Client: The target is a bacterial oxidoreductase of the aldo/keto reductase family.

Target sequence: MIMVLDEFYKLNNGQRIPKIALGTWQTPNDVAATAVATAIDAGYRHIDTAIAYENEAGVGAGLKAALKSTGIHRESIFITTKIPAEVKNYADTVRCIQESMDRLDACHIDMMLIHAPRPWAEMGVPNGNHYYRENVDVWNALEEAYEAGKIRAIGVSNFEIDDLNNLLAGGRVVPAANQVRVHIGHVPTDLIDFCEQAGILVEAYSPNATGRLLKVPEVCAMAEKYHVSVPQLASRFVLQLGLLPLPKSVHEERIRQNAKLDFEINSNDMAALLELDGL

Starting minibinder: MSEEERREERAQRRARVFFFVLKVLKRASSGKVSAAEIRAELRQLADRLDSYDNPRLSRLARAVREAGDDAEALRILRRFLADGGGDDDDDQ

Consultant: All structures and binding outcomes here are computational predictions, with no measurement behind them.

Client: What does F20→L do in the binder's first helix?

Consultant: Predicted affinity increases, and this mutant becomes the incumbent. F20 lies against the target's D193 and E196, whereas leucine only grazes D193. An aromatic ring may be a poor neighbor for those carboxylates, but the contacts alone don't explain the gain.

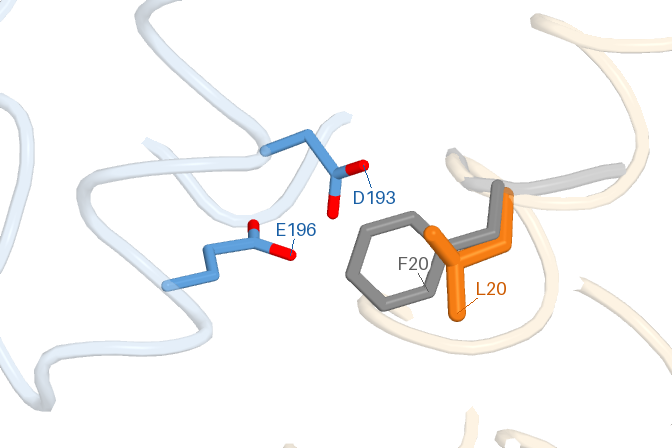
F20→L beside target D193 and E196, with the old side chain gray, the new one orange and target residues blue. Dashes in these pictures mark polar contacts in a single prediction; the text goes by what most predictions agree on, which may be fewer bonds.

Client: Keeping L20, what about F18→I with F19→M?

Consultant: Predicted binding is much stronger, so both mutations join the incumbent. F18 touches target S267 and M270; I18 meets S267, A271 and L274. F19 rests on target T189, I192 and D193; M19 keeps the first two, leaves the aspartate and reaches V187, L241 and L274. Flexible methionine plausibly fits this largely nonpolar patch better than a rigid ring.

The binder also shifts. Its E8 trades a salt bridge with target R16 for one with R236, while its A11 and Q12 gain contacts with target E264 and Y9. Binder K23 loses its bridge to D193, and binder K26 leaves L274. Neither mutation can take the credit alone.

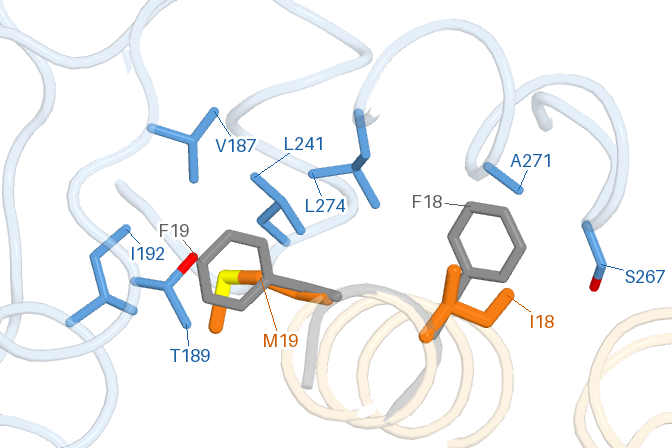
F18→I and F19→M, with the old binder laid onto the new pose, among target V187, T189, I192, L241, S267, A271 and L274.

Client: How does A15→G fare together with D87→E, in the fifth helix?

Consultant: Predicted affinity is about the same, and the incumbent stays. A15 nestles against target Q240 and L241, which glycine, lacking the methyl group, only brushes. D87's hydrogen bond to target S267 gives way to a faint contact, and binder E8 ends up near the like-charged target E7. These apparent losses carry no clear net cost.

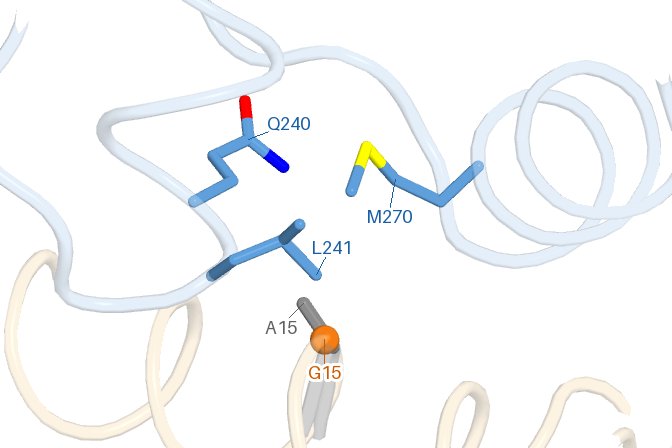
A15→G near target Q240, L241 and M270.

Client: And D87→E paired with E4→H?

Consultant: The mutant is level with the incumbent by the score, so it is set aside. Near the start of the first helix, E4 hardly reaches target M3, while histidine leans on it and hydrogen-bonds to target E7. Binder E87 hydrogen-bonds to target S267, including its backbone. The added contacts bring no evident benefit.

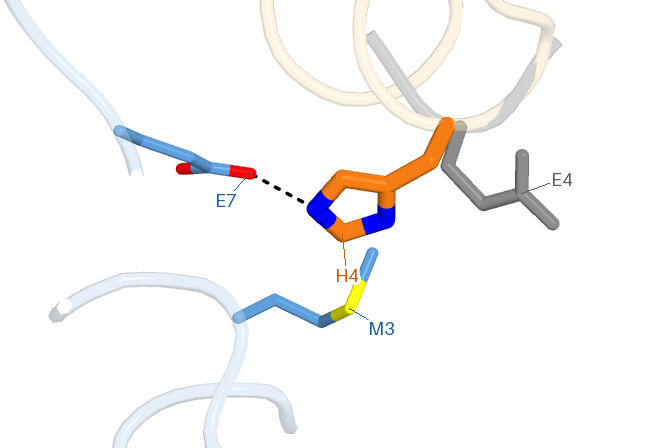
E4→H beside target M3 and E7.

Client: What happens with R48→E in the second helix?

Consultant: Predicted affinity decreases sharply, and R48 stays. The arginine lies along target D193 and Q197 and forms salt bridges with D193 and E196. Glutamate loses those bridges and puts a negative charge beside D193, while binder R16 loses contact with target I192. Turning attraction into repulsion at this acidic patch is the likely cause.

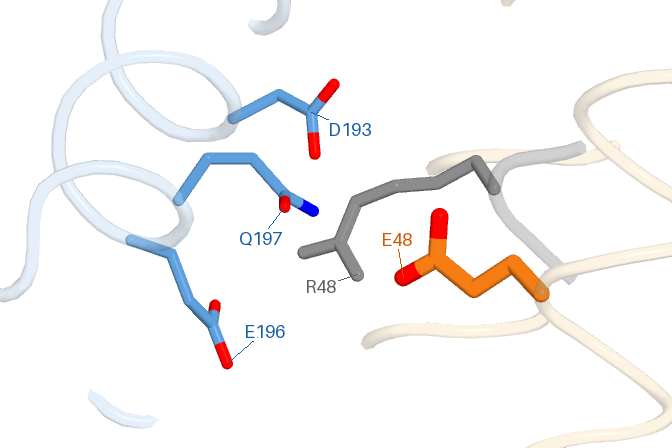
R48→E facing target D193, E196 and Q197.

Client: Suppose the binder takes R16→V and M19→L.

Consultant: That pair is expected to hurt badly and is dropped. Binder R16 touches target I192, forms a salt bridge with E196 and hydrogen-bonds to the L241 backbone. Valine sits against D193 and E196 but can make neither bond. Binder E8 also swaps target R236 for K19 and nears E7, and the binder's A11 and Q12 lose their links to E264 and Y9. Since L19 touches the same target residues as M19, losing arginine is the likelier culprit, though the pair doesn't isolate it.

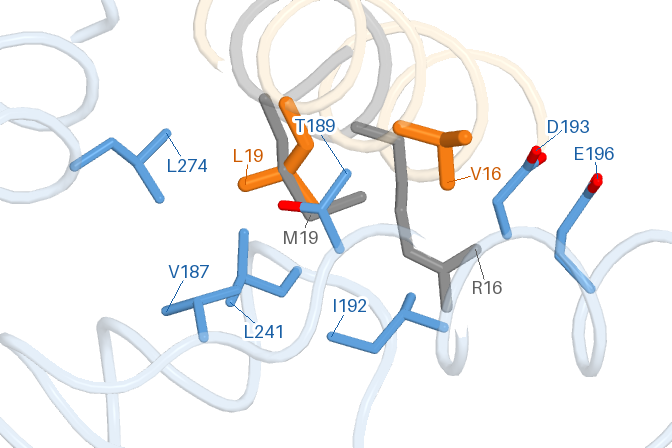
R16→V and M19→L among target V187, T189, I192, D193, E196, L241 and L274.

Client: What about A11→I in the first helix?

Consultant: Predicted binding is essentially unchanged, so alanine remains. Both side chains contact target Q240 and E264. With isoleucine, binder R14 loses its salt bridge to E264, and binder A15 and I18 lose contact with Q240 and L274 respectively. The extra bulk seems tolerated but finds no new partner.

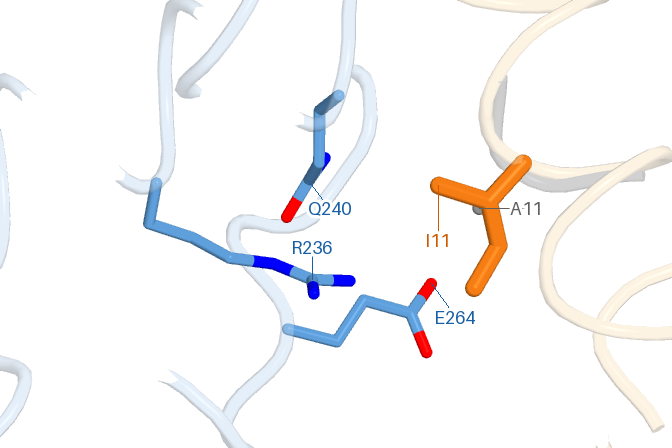
A11→I near target R236, Q240 and E264.

Client: How does E4→H do alone?

Consultant: It is expected neither to help nor to hurt, and E4 is kept. Histidine again settles against target M3 and hydrogen-bonds to target E7, which suggests that these contacts contribute little.

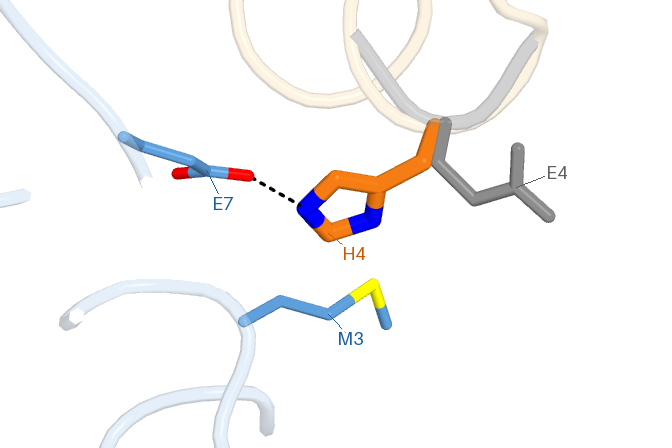
The single mutation E4→H, with target M3 and E7.

Client: And D87→E alone?

Consultant: Predicted affinity hardly moves, leaving the incumbent in place. The longer acid loses D87's hydrogen bond to target S267 and finds no lasting partner, so that bond looks dispensable.

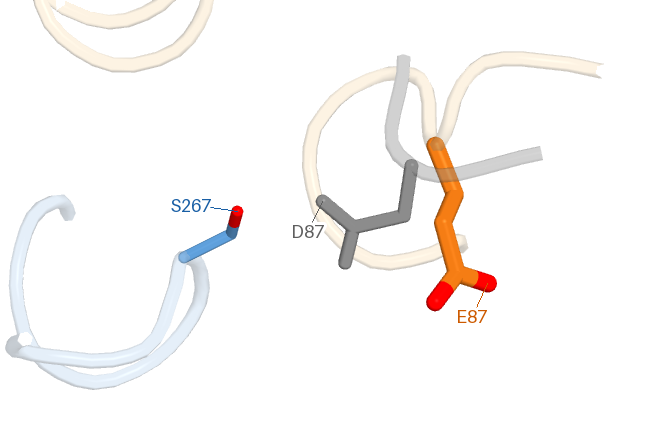
D87→E near target S267.

Client: What if A11→I comes with R56→A, in the third helix?

Consultant: By the score it is roughly a tie, and neither mutation is kept. Binder position 56 has no consistent contact with the target as arginine or alanine. I11 still meets target Q240 and E264, while binder E4 picks up target I2 and binder A15 loses Q240.

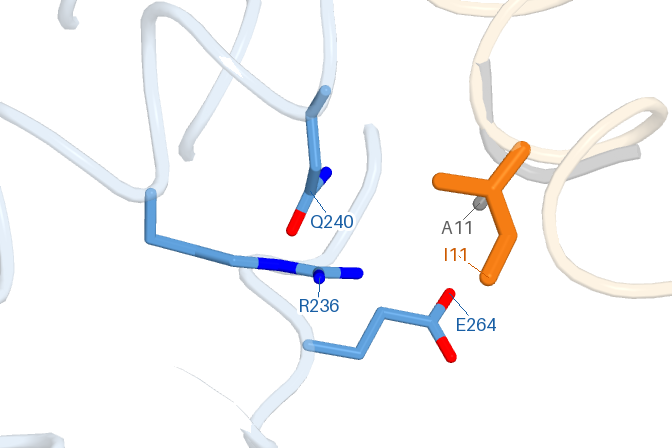
A11→I alongside target R236, Q240 and E264.

Client: And A11→I combined with D87→E?

Consultant: Predicted binding is comparable to the incumbent's, which stands. I11 keeps alanine's target partners, E87 lets go of target S267, and binder E4 and A15 change as in the previous mutant. Mutations that are neutral separately are neutral together here.

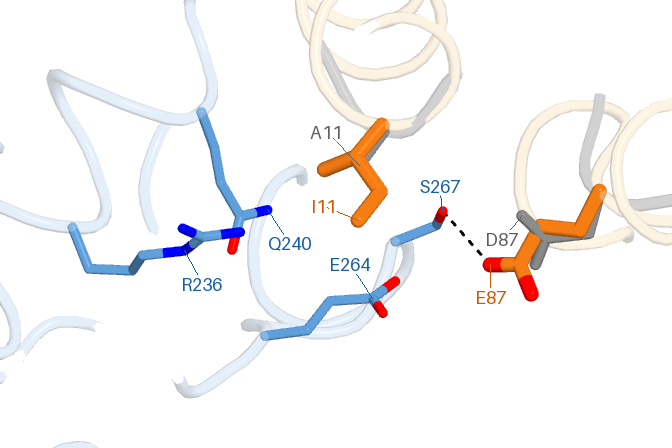
A11→I and D87→E with target R236, Q240, E264 and S267.

Client: What comes of L20→R with R48→Q?

Consultant: Predicted affinity is lower, so L20 and R48 remain. L20 simply rests against target D193, whereas R20 forms salt bridges with D193 and E196. Q48, however, gives up R48's bridges to those same acids and only skims D193 and Q197, and binder R16 fits less closely against E196. Arginine at 20 apparently doesn't replace arginine at 48, although either mutation could contribute to the loss.

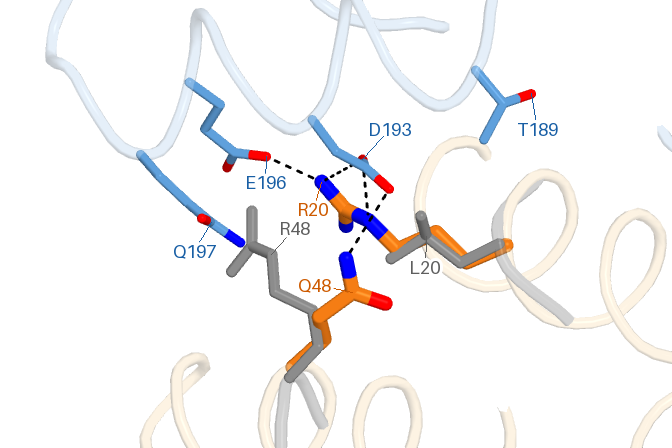
L20→R and R48→Q near target T189, D193, E196 and Q197.

Client: How about I18→R?

Consultant: Predicted binding is far weaker, and I18 stays. Arginine still contacts target A271 and L274 but loses S267. Along the helix, binder A11 and R14 lose their interactions with target E264, and binder Q12 its hydrogen bond to Y9. A long, charged side chain probably suits this nonpolar spot poorly and unsettles its neighbors.

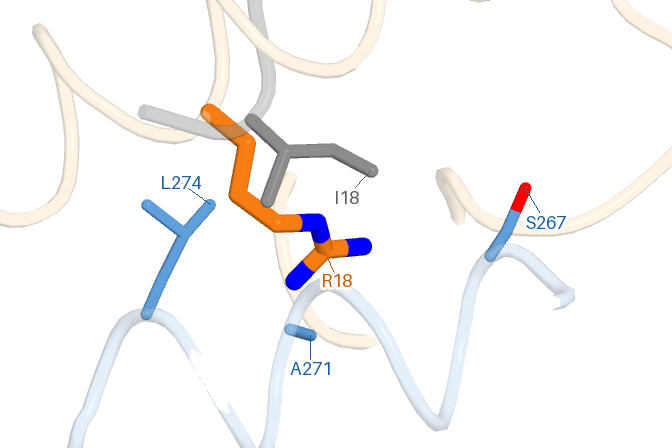
I18→R beside target S267, A271 and L274.

Client: What do R16→K and K26→R do in the binder's first helix?

Consultant: Predicted affinity stays about level, and the incumbent is retained. K16 keeps the salt bridge to target E196 and touches L241, though without the backbone hydrogen bond or the I192 contact. K26 only grazes target E275, while R26 hydrogen-bonds to the L274 backbone. Set beside the valine mutant, this suggests that positive charge is what matters at 16, although R26 could be masking a loss.

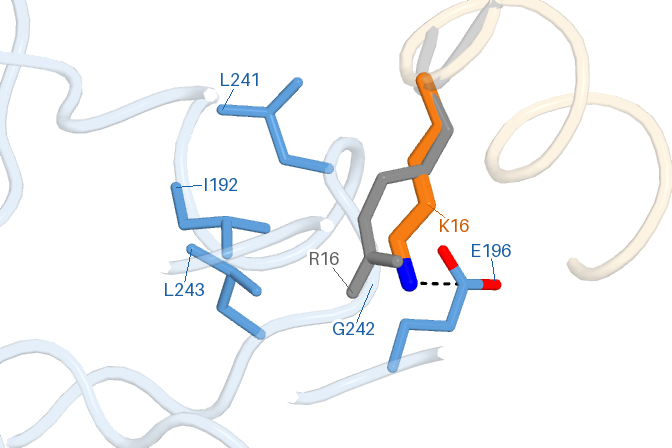
R16→K among target I192, E196, L241, G242 and L243.

Client: Which design is best overall?

Consultant: The one carrying F18→I, F19→M and F20→L. Its predicted affinity is much higher than the starting design's, and its interface is modelled with confidence.

Final sequence: MSEEERREERAQRRARVIMLVLKVLKRASSGKVSAAEIRAELRQLADRLDSYDNPRLSRLARAVREAGDDAEALRILRRFLADGGGDDDDDQ

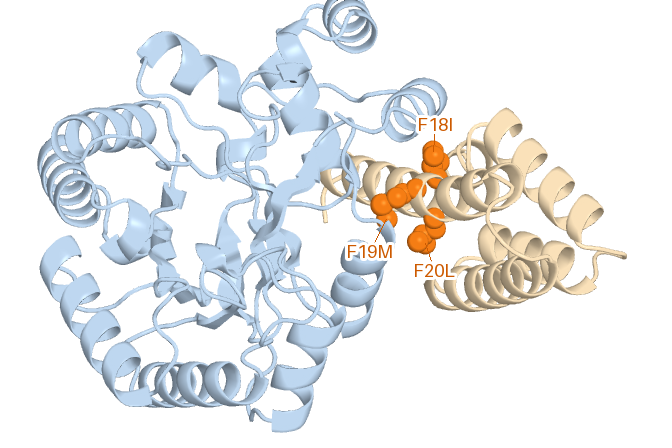
The whole final complex, with the target pale blue, the binder pale orange, and F18→I, F19→M and F20→L as orange spheres.

Client: So what does this target want from a binder?

Consultant: The predictions favor a first helix that lays aliphatic side chains on the target's nonpolar surface: I18 and L22 against A271 and L274, and M19 among V187, I192 and L241. Leucine is preferred to phenylalanine at binder position 20.

They also favor positive charge facing the target's acids, with binder R48 at D193 and E196, binder R16 (or perhaps lysine) at E196, and binder K23 at D190. Binder R7 and R14 pair with target E264, and binder E8 with target R236, though these positions, like 22 and 23, are not tested by mutation.

The mutations tried at binder positions 4, 11, 15, 56 and 87 make little predicted difference. The predictions argue against an acid at 48 or arginine at 18 and, less certainly because the evidence comes from paired mutations, against removing the positive charge at 16 or 48.